Designing a minibinder for Anopheles follicle cell protein 3C-1

A binder that covers a polar surface must replace the hydrogen bonds that surface makes with water, while also fitting the nonpolar groups scattered across it. The site on Anopheles follicle cell protein 3C-1 poses this problem in an exposed strand edge and a neighboring helical face, where amides and charges lie among aliphatic side chains. All structures and binding effects described here are computed, and none has been measured.

Target sequence: MDTPRTRCTLLRLLTILVLIRAATGGKYSRFRLADVQRNSATNVPCTCAIFLTGQFNRFNRTEQPKGNPGIQLELMQHFPCTATGNKQCANKCLDSIVKHLHNSQNVICATIDRDCFRERAYLFYQNCAPRWVNSNLSAGKEFCCQNDKPMRCNLMAELIRQSLLENEATNNGTTSSGSSDEQSTANR

Starting minibinder, 64 residues: MSEEEKEIRLTKKILEEIESLLPDDGKLYFTKSNGKVVVTIKKVNGELRIRPYAKNVYFEDDDE

Structure prediction before any mutation:
Amino acid sequence: MDTPRTRCTLLRLLTILVLIRAATGGKYSRFRLADVQRNSATNVPCTCAIFLTGQFNRFNRTEQPKGNPGIQLELMQHFPCTATGNKQCANKCLDSIVKHLHNSQNVICATIDRDCFRERAYLFYQNCAPRWVNSNLSAGKEFCCQNDKPMRCNLMAELIRQSLLENEATNNGTTSSGSSDEQSTANR
Amino acid sequence: MSEEEKEIRLTKKILEEIESLLPDDGKLYFTKSNGKVVVTIKKVNGELRIRPYAKNVYFEDDDE
């Protein structure tokens, strides 16, 4: 039951940091951002992304999504710049990402850099051209994020419902709802 | 953390999700709202290799 976690935690953290620095400093320092961006600007490698429903128009599949993707995964495999190669990239993205979406809430909320309520994840891809193509494939899981962390959607819905009830009571009780603003900036 | 770039906190839960998500032939990107890459992560021999591009990347445990 009681491991002296405090003493072991310090030693474990130091060990982990040393291992991570040795691995990153020695082996991967040559993969500079500029090299990756320059290659992407001329012939984008097959790249998979997850955008949530608040980031794009589901009814206009050519519209580019907005904001940070929840996941952005470059595949080190190259596919030809043809219709066949684009299908191969799309299929590889499907195989690589969609089955993991149910278990990716912490990554998605940490990356998306905004709050969200009951949004679903859609798979997008790029191959050769620097333009996202909407695959129109989604997992059924709804995502709720607050302050870069996942939140249970039922809890978030209850908080929203209680806020609406307080706003209604404020309007009847003459208490100003200006602290919450009628602008409904909570959807921000 | 008012005008500085937002901190990126790589927790144990986040790293576990990345490990299950990331194929051996893939590279995961963390970006900021301006599209600037902050971290890249690859899997080499089953271990995550993390390359930070900014000083505001931290590792921490998932307490509570």

The starting binder lays its first helix against target His100, Asn106 and Val107, and pairs its second strand with the backbone of target Gln72 and Glu74. Each step mutates the reference, meaning the best binder so far, and is judged against it.

Step 1. I14Y/T31Y/K32N alters both the helix and the strand. Binder Ile14 rests against target Asn106, while target Asn68 forms a hydrogen bond with the backbone of binder Thr31 and is grazed by binder Lys32. The variant is a poorer predicted binder and is discarded. It cannot be placed reliably on the target, so contacts cannot show which mutation is responsible.

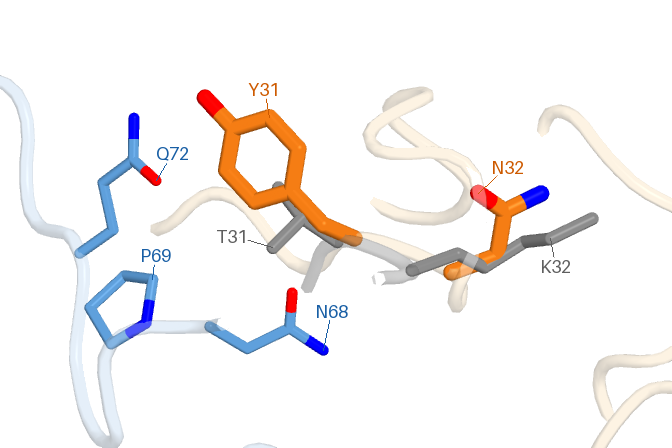
T31Y/K32N overlaid on the earlier pose near target Asn68, Pro69 and Gln72, with old side chains gray, new ones orange and target residues blue. Here and below, any dashes link polar atoms that lie close in one sampled model; the discussion ignores those that don't recur across predictions.

Step 2. S20Q lengthens a helix residue whose backbone hydrogen-bonds to target His100. The mutation is expected to enhance affinity and enters the reference. Gln20 keeps that bond and adds one to target Asn103, probably because its amide reaches farther than the serine hydroxyl. Binder Lys27 and Leu28 also gain packing against target Met76 and Leu73, respectively.

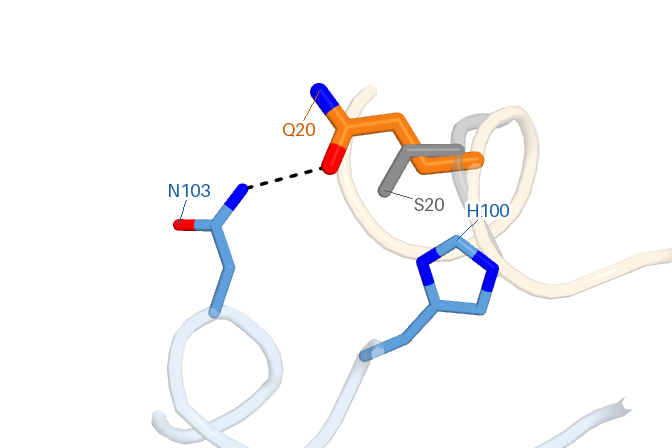
S20Q beside target His100 and Asn103.

Step 3. Y29R replaces a strand tyrosine that pairs with the backbone of target Gln72, lies across target Gln72 and Glu74, and hydrogen-bonds to the latter. Predicted affinity is lower, so tyrosine stays. Arg29 keeps the Gln72 contacts and forms a salt bridge with Glu74, but no longer packs against it, and the binder moves. An ion pair apparently does not repay the loss of the ring's flat surface.

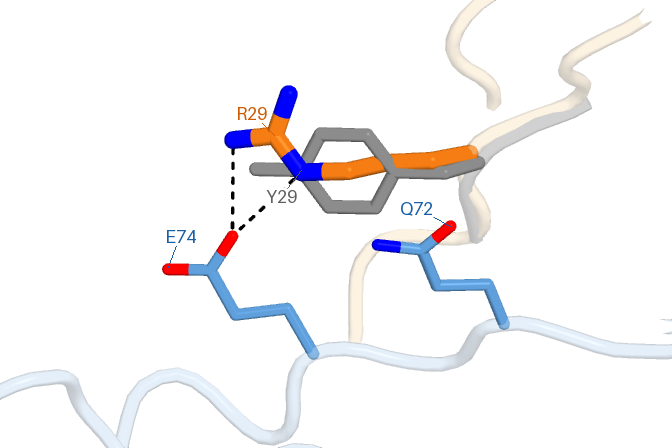
Y29R near target Gln72 and Glu74, with the old binder overlaid on the new pose.

Step 4. E17D/L22A shortens two side chains. In the helix, Glu17 nestles among target Asn103, Ser104, Asn106 and Val107, hydrogen-bonding to the Asn106 side chain and the backbone of Asn106 and Val107. Binder loop residue Leu22 only brushes target Leu73. The pair is computed to be strongly unfavorable and is dropped. No dependable binding arrangement emerges. Aspartate may be too short to reach the target backbone, although L22A could also contribute.

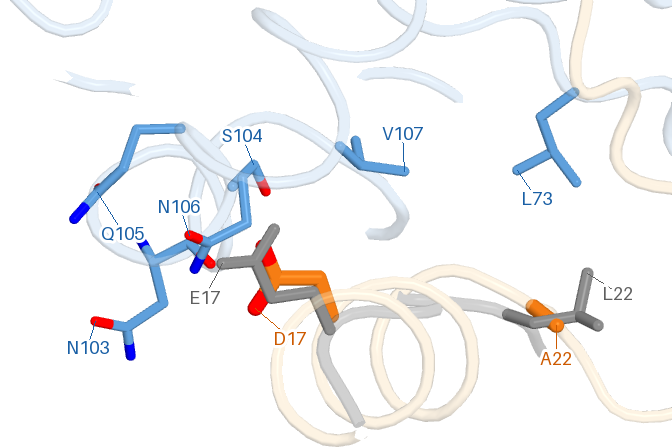
E17D/L22A with target Leu73 and Asn103 through Val107.

Step 5. G26A/K27I changes the start of the second strand. Binder Gly26 makes only glancing contact with target Leu73 through Met76, while binder Lys27 pairs with the backbone of target Glu74 and leans on Met76. The variant is a better predicted binder and becomes the reference. Ala26 now packs against target Leu73 and Leu75, and Ile27 retains the lysine's contacts. Both the added methyl group and isoleucine's preference for strands may help.

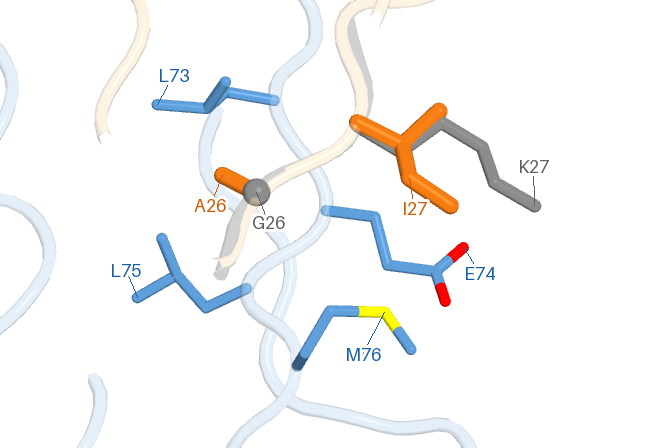
G26A/K27I alongside target Leu73, Glu74, Leu75 and Met76.

Step 6. E17M/P23G replaces the glutamate bonded to target Asn106 and Val107, and a loop proline resting on target Leu73. Predicted affinity is much lower, and the reference stands. Met17 packs against the target's helical face without hydrogen bonds, and Gly23 has no lasting contact. As the binder shifts, its Gln20 loses target Asn103 and its Leu21 loses target Ile71. Missing polar bonds and a looser loop are both plausible causes.

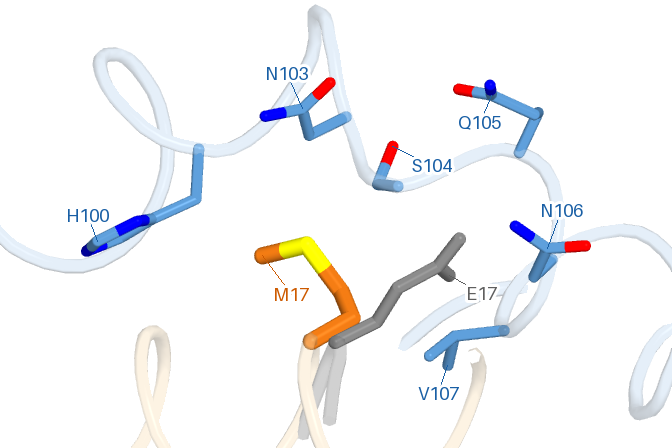
E17M with target His100 and Asn103 through Val107.

Step 7. L21F enlarges a helix residue lying against target Ile71, Ile97 and His100. Predicted affinity is about the same, and leucine is retained. Phe21 trades target Ile97 for Val107, the binder repositions, and the backbone of its Gln20 loses the bond to target His100. The gains and losses seem to cancel.

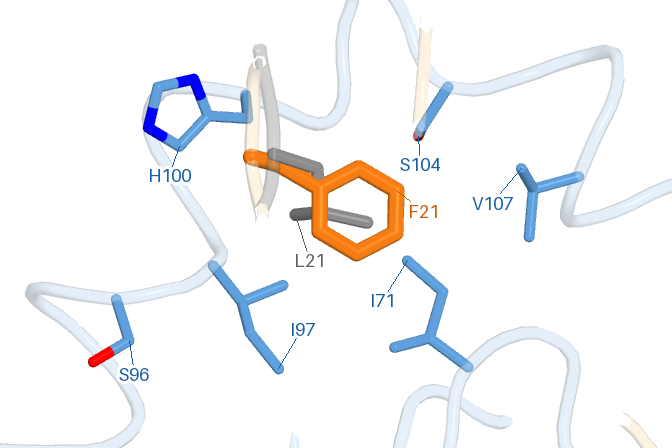
L21F among target Ile71, Ile97, His100 and Val107.

Step 8. E17S/I27L changes the glutamate that bonds to target Asn106 and Val107, and the isoleucine that meets target Glu74 and Met76. The pair is expected to reduce affinity greatly and is not kept. Ser17 bonds only to the backbone of target Asn103, while Leu27 preserves strand pairing but loses the Met76 packing. Serine probably cannot span the glutamate's network, though the effects of the two mutations are not separated.

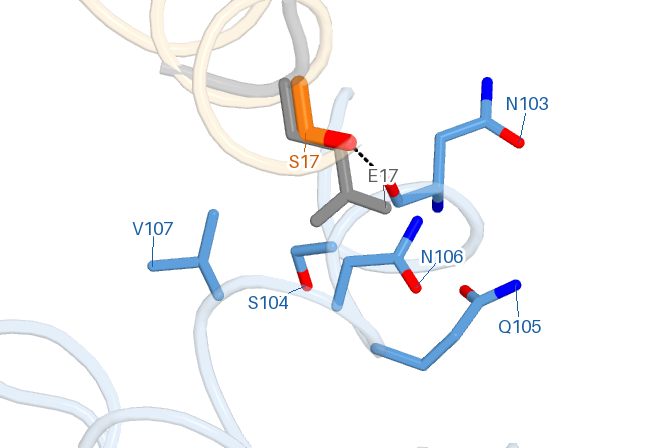
E17S facing target Asn103 through Val107.

Step 9. K6R/L21Q alters a loop lysine that forms salt bridges with target Asp113 and Asp148, and the leucine seated against target Ile71, Ile97 and His100. The result is a far poorer predicted binder, leaving the reference unchanged. Its position on the target is uncertain. Since arginine conserves the charge, a polar amide in a largely nonpolar patch is a reasonable suspect, but neither mutation is tested alone.

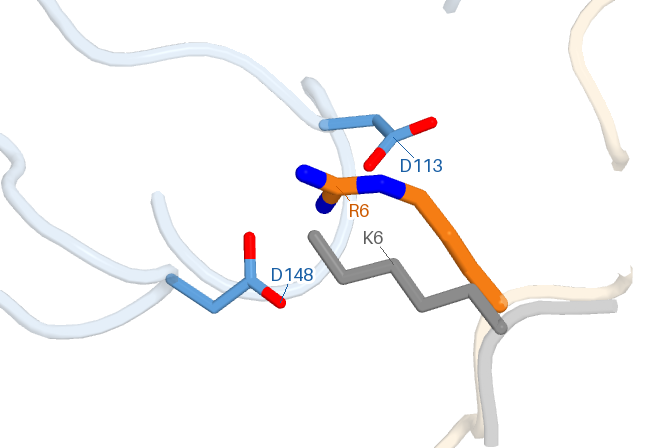
K6R overlaid on the earlier pose near target Asp113 and Asp148.

Step 10. Y29T puts a small, branched residue in place of the tyrosine spanning target Gln72 and Glu74. The mutation is computed to be highly unfavorable and is set aside. Thr29 keeps the backbone pairing and packing with Gln72 but loses the contacts with Glu74. Threonine generally suits strands, so the likely cost is losing a side-chain partner without finding another.

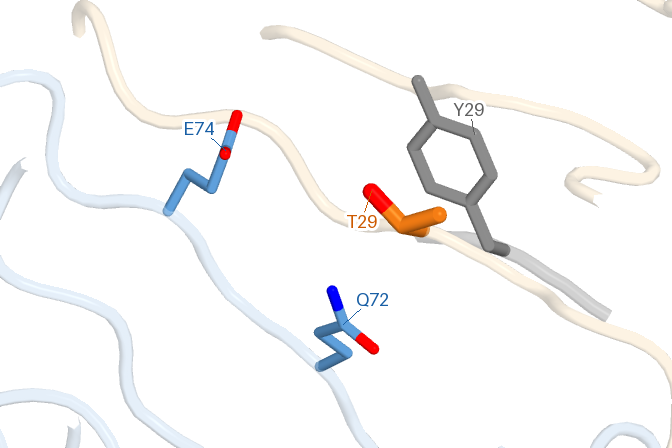
Y29T opposite target Gln72 and Glu74.

Step 11. T31F replaces the strand threonine whose backbone bonds to target Asn68. Predicted affinity is essentially unchanged, so the reference keeps threonine. Phe31 lies against target Asn68, Pro69 and Gln72, and its backbone bonds to target Thr111. The contacts do not explain why this broader footprint brings no gain.

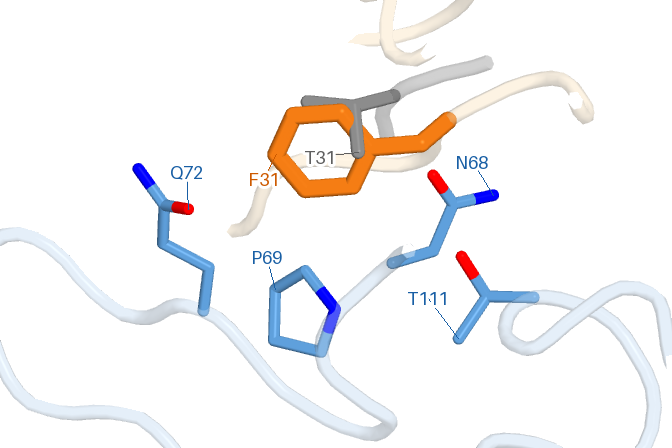
T31F with target Asn68, Pro69, Gln72 and Thr111.

Step 12. L28M/F30L exchanges nonpolar residues on the strand, where Leu28 contacts target Leu73 and Phe30 scarcely reaches target Thr111. Predicted affinity is higher, and both mutations are carried forward. Met28 holds the Leu73 contact, Leu30 settles against Thr111, and binder Ile14 gains target Val107. Binder Pro23 and Ala26 lose their packing with Leu73, and binder Lys6 its salt bridge with target Asp148. A closer nonpolar fit may outweigh these losses.

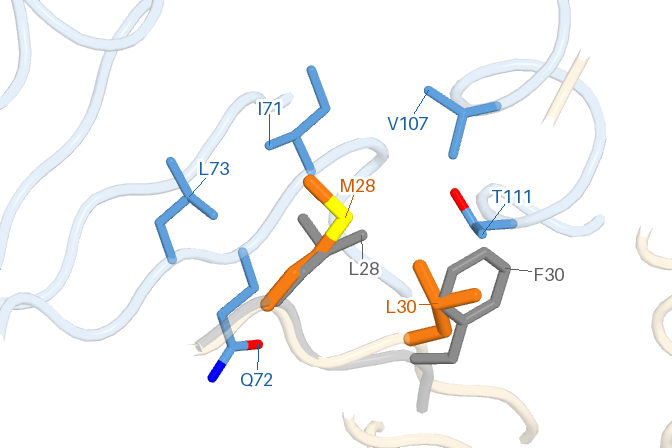
L28M/F30L near target Ile71, Leu73, Val107 and Thr111.

Step 13. L21I moves the branch point of a side chain now touching target Ile71 and His100. The mutation is computed to be neutral and is not adopted. Ile21 meets the same partners, suggesting that this patch accepts either aliphatic shape.

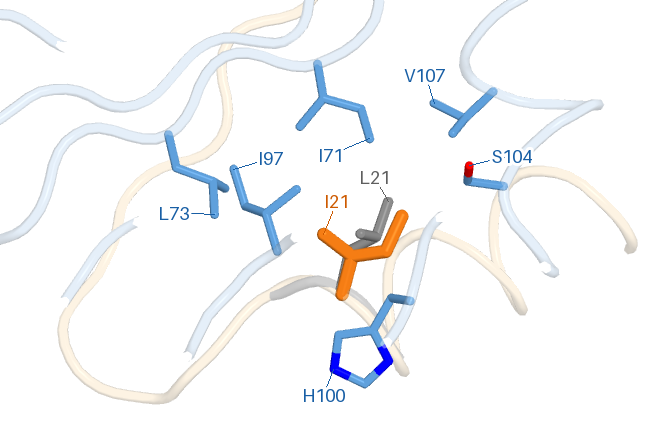
L21I beside target Ile71, Ile97 and His100.

Step 14. E17A removes the carboxylate that hydrogen-bonds to target Asn106 and Val107. The mutation is expected to reduce affinity, so glutamate remains. Ala17 merely skims target Asn103 and Val107, and binder Ile14 loses its contact with Val107. This single mutation isolates the glutamate's contribution, which probably comes from satisfying the target's polar groups while filling the space beside them.

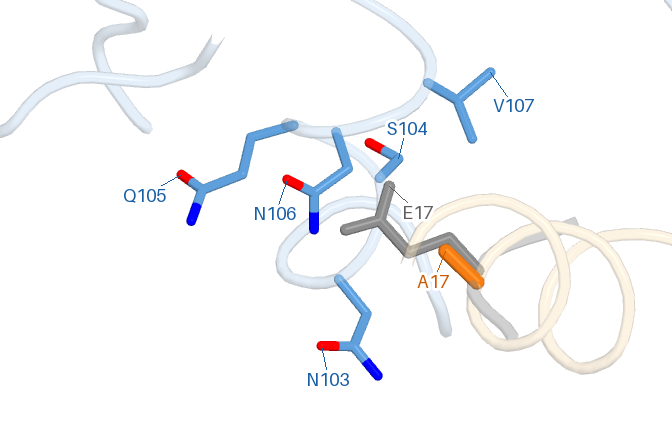
E17A next to target Asn103 through Val107.

Step 15. P23L/A26K/K32Y spans the loop and strand. Binder Pro23 lightly contacts target Leu73 and Ser96, and binder Ala26 rests on target Leu75. Binder Lys32 bonds to the backbone of target Ala110 and forms a salt bridge with target Asp113. Predicted affinity is far lower, and the variant is discarded. Leu23 finds no stable partner, Lys26 pairs with the backbone of target Met76, and Tyr32 lies against target Val107, Ala110 and Thr111. The binder resettles, gaining strand contacts while its helix loses interactions with target Ile71, His100 and Val107. Either this displacement or the lost salt bridge could be responsible.

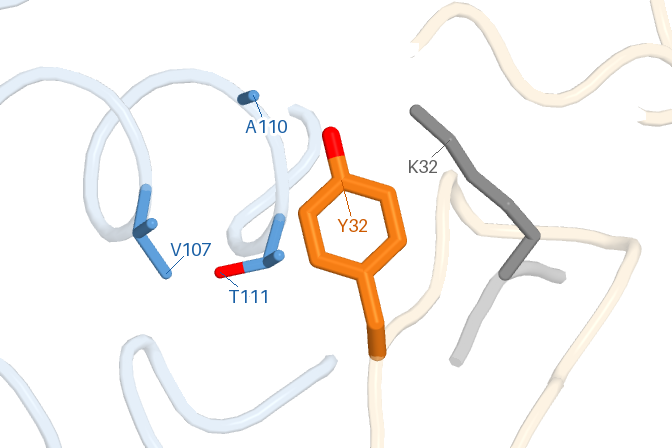
K32Y near target Val107, Ala110 and Thr111, with the old binder overlaid on the new pose.

Step 16. L21I/Y29D/T31F changes the leucine on target Ile71 and His100, the tyrosine across target Gln72 and Glu74, and a threonine now only grazing target Asn68, Pro69, Gln72 and Thr111. The combination is computed to be favorable and becomes the reference. Ile21 keeps its partners, Phe31 repeats its step 11 contacts, and Asp29 retains strand pairing while forming a salt bridge with target Arg38. The binder shifts, bringing its Leu15 onto target Phe31 and its Ile27 from target Met76 to Val36, while its Leu30 leaves target Thr111. L21I and T31F are each neutral alone in earlier steps, so the new salt bridge may matter, but the mutations could also depend on one another.

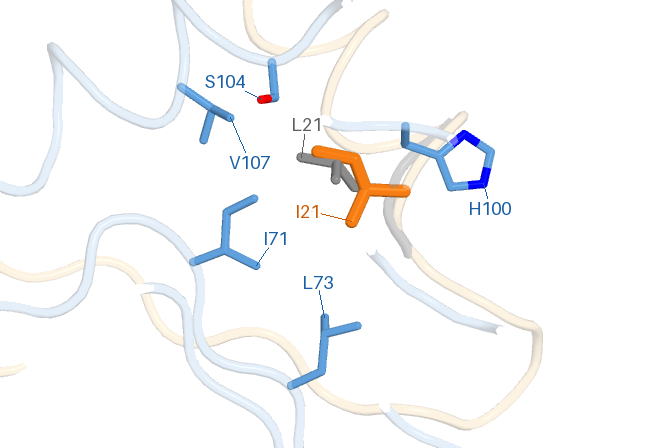
L21I near target Ile71, His100 and Val107, with the old binder overlaid on the new pose.

Step 17. D29Y/K32D/S33N alters the aspartate paired with target Arg38, the lysine now bridging target Asp113 and Asp148, and a serine whose backbone bonds to Asp113. The variant is a poorer predicted binder and is not retained. Tyr29 regains target Glu74, but Asp32 makes only a backbone bond to target Asn68, and Asn33 hardly reaches Asp113. The binder moves, losing packing with target Phe31, Val36 and Arg38. Lost salt bridges and a charge reversal near acidic residues are likely costs, though no mutation is isolated.

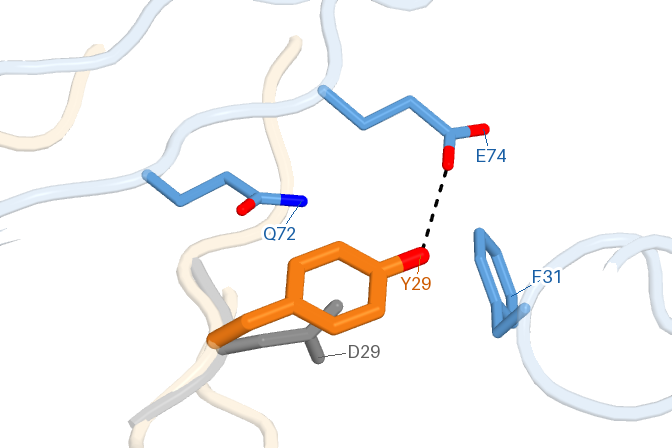
D29Y near target Phe31, Gln72 and Glu74, with the old binder overlaid on the new pose.

The best design is the reference from step 16. It carries S20Q/L21I/G26A/K27I/L28M/Y29D/F30L/T31F and is a far better predicted binder than the starting design, with a confidently modelled interface.

Final sequence: MSEEEKEIRLTKKILEEIEQILPDDAIMDLFKSNGKVVVTIKKVNGELRIRPYAKNVYFEDDDE

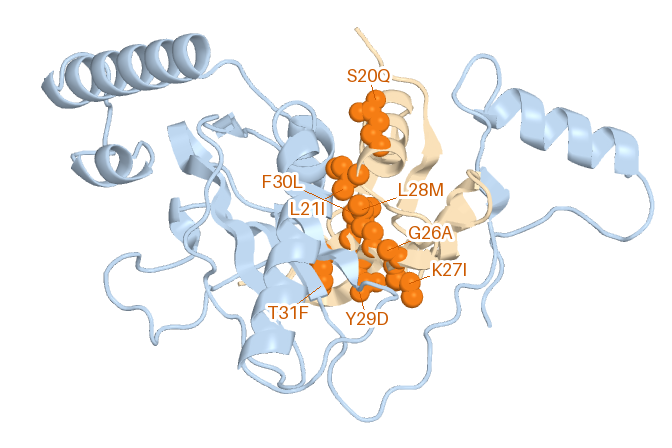
The final complex, with the target pale blue, the binder pale orange and side chains that differ from the start as orange spheres.

On the binder's helix, the predictions favor glutamate at position 17 to bond with target Asn106 and Val107, glutamine at 20 to reach target Asn103, and a nonpolar side chain at 21, where leucine, isoleucine and phenylalanine fare similarly. In the final model, binder Leu48 and Ile50 also pair with the target backbone from Arg30 to Ala34, although no step tests them.

Along the second strand, the predictions favor backbone pairing with target Gln72 and Glu74, supported by nonpolar residues at binder positions 26, 27, 28 and 30. Position 29 appears to need a suitable partner: tyrosine against target Glu74, or aspartate facing target Arg38 when binder Ile21 and Phe31 are present. Lysines at binder positions 6 and 32 complement target Asp113, though neither is tested alone. The predictions argue against shortening or neutralizing binder Glu17 and against arginine or threonine at 29. More tentatively, they disfavor a polar residue at 21 and loss of the positive charge at 32.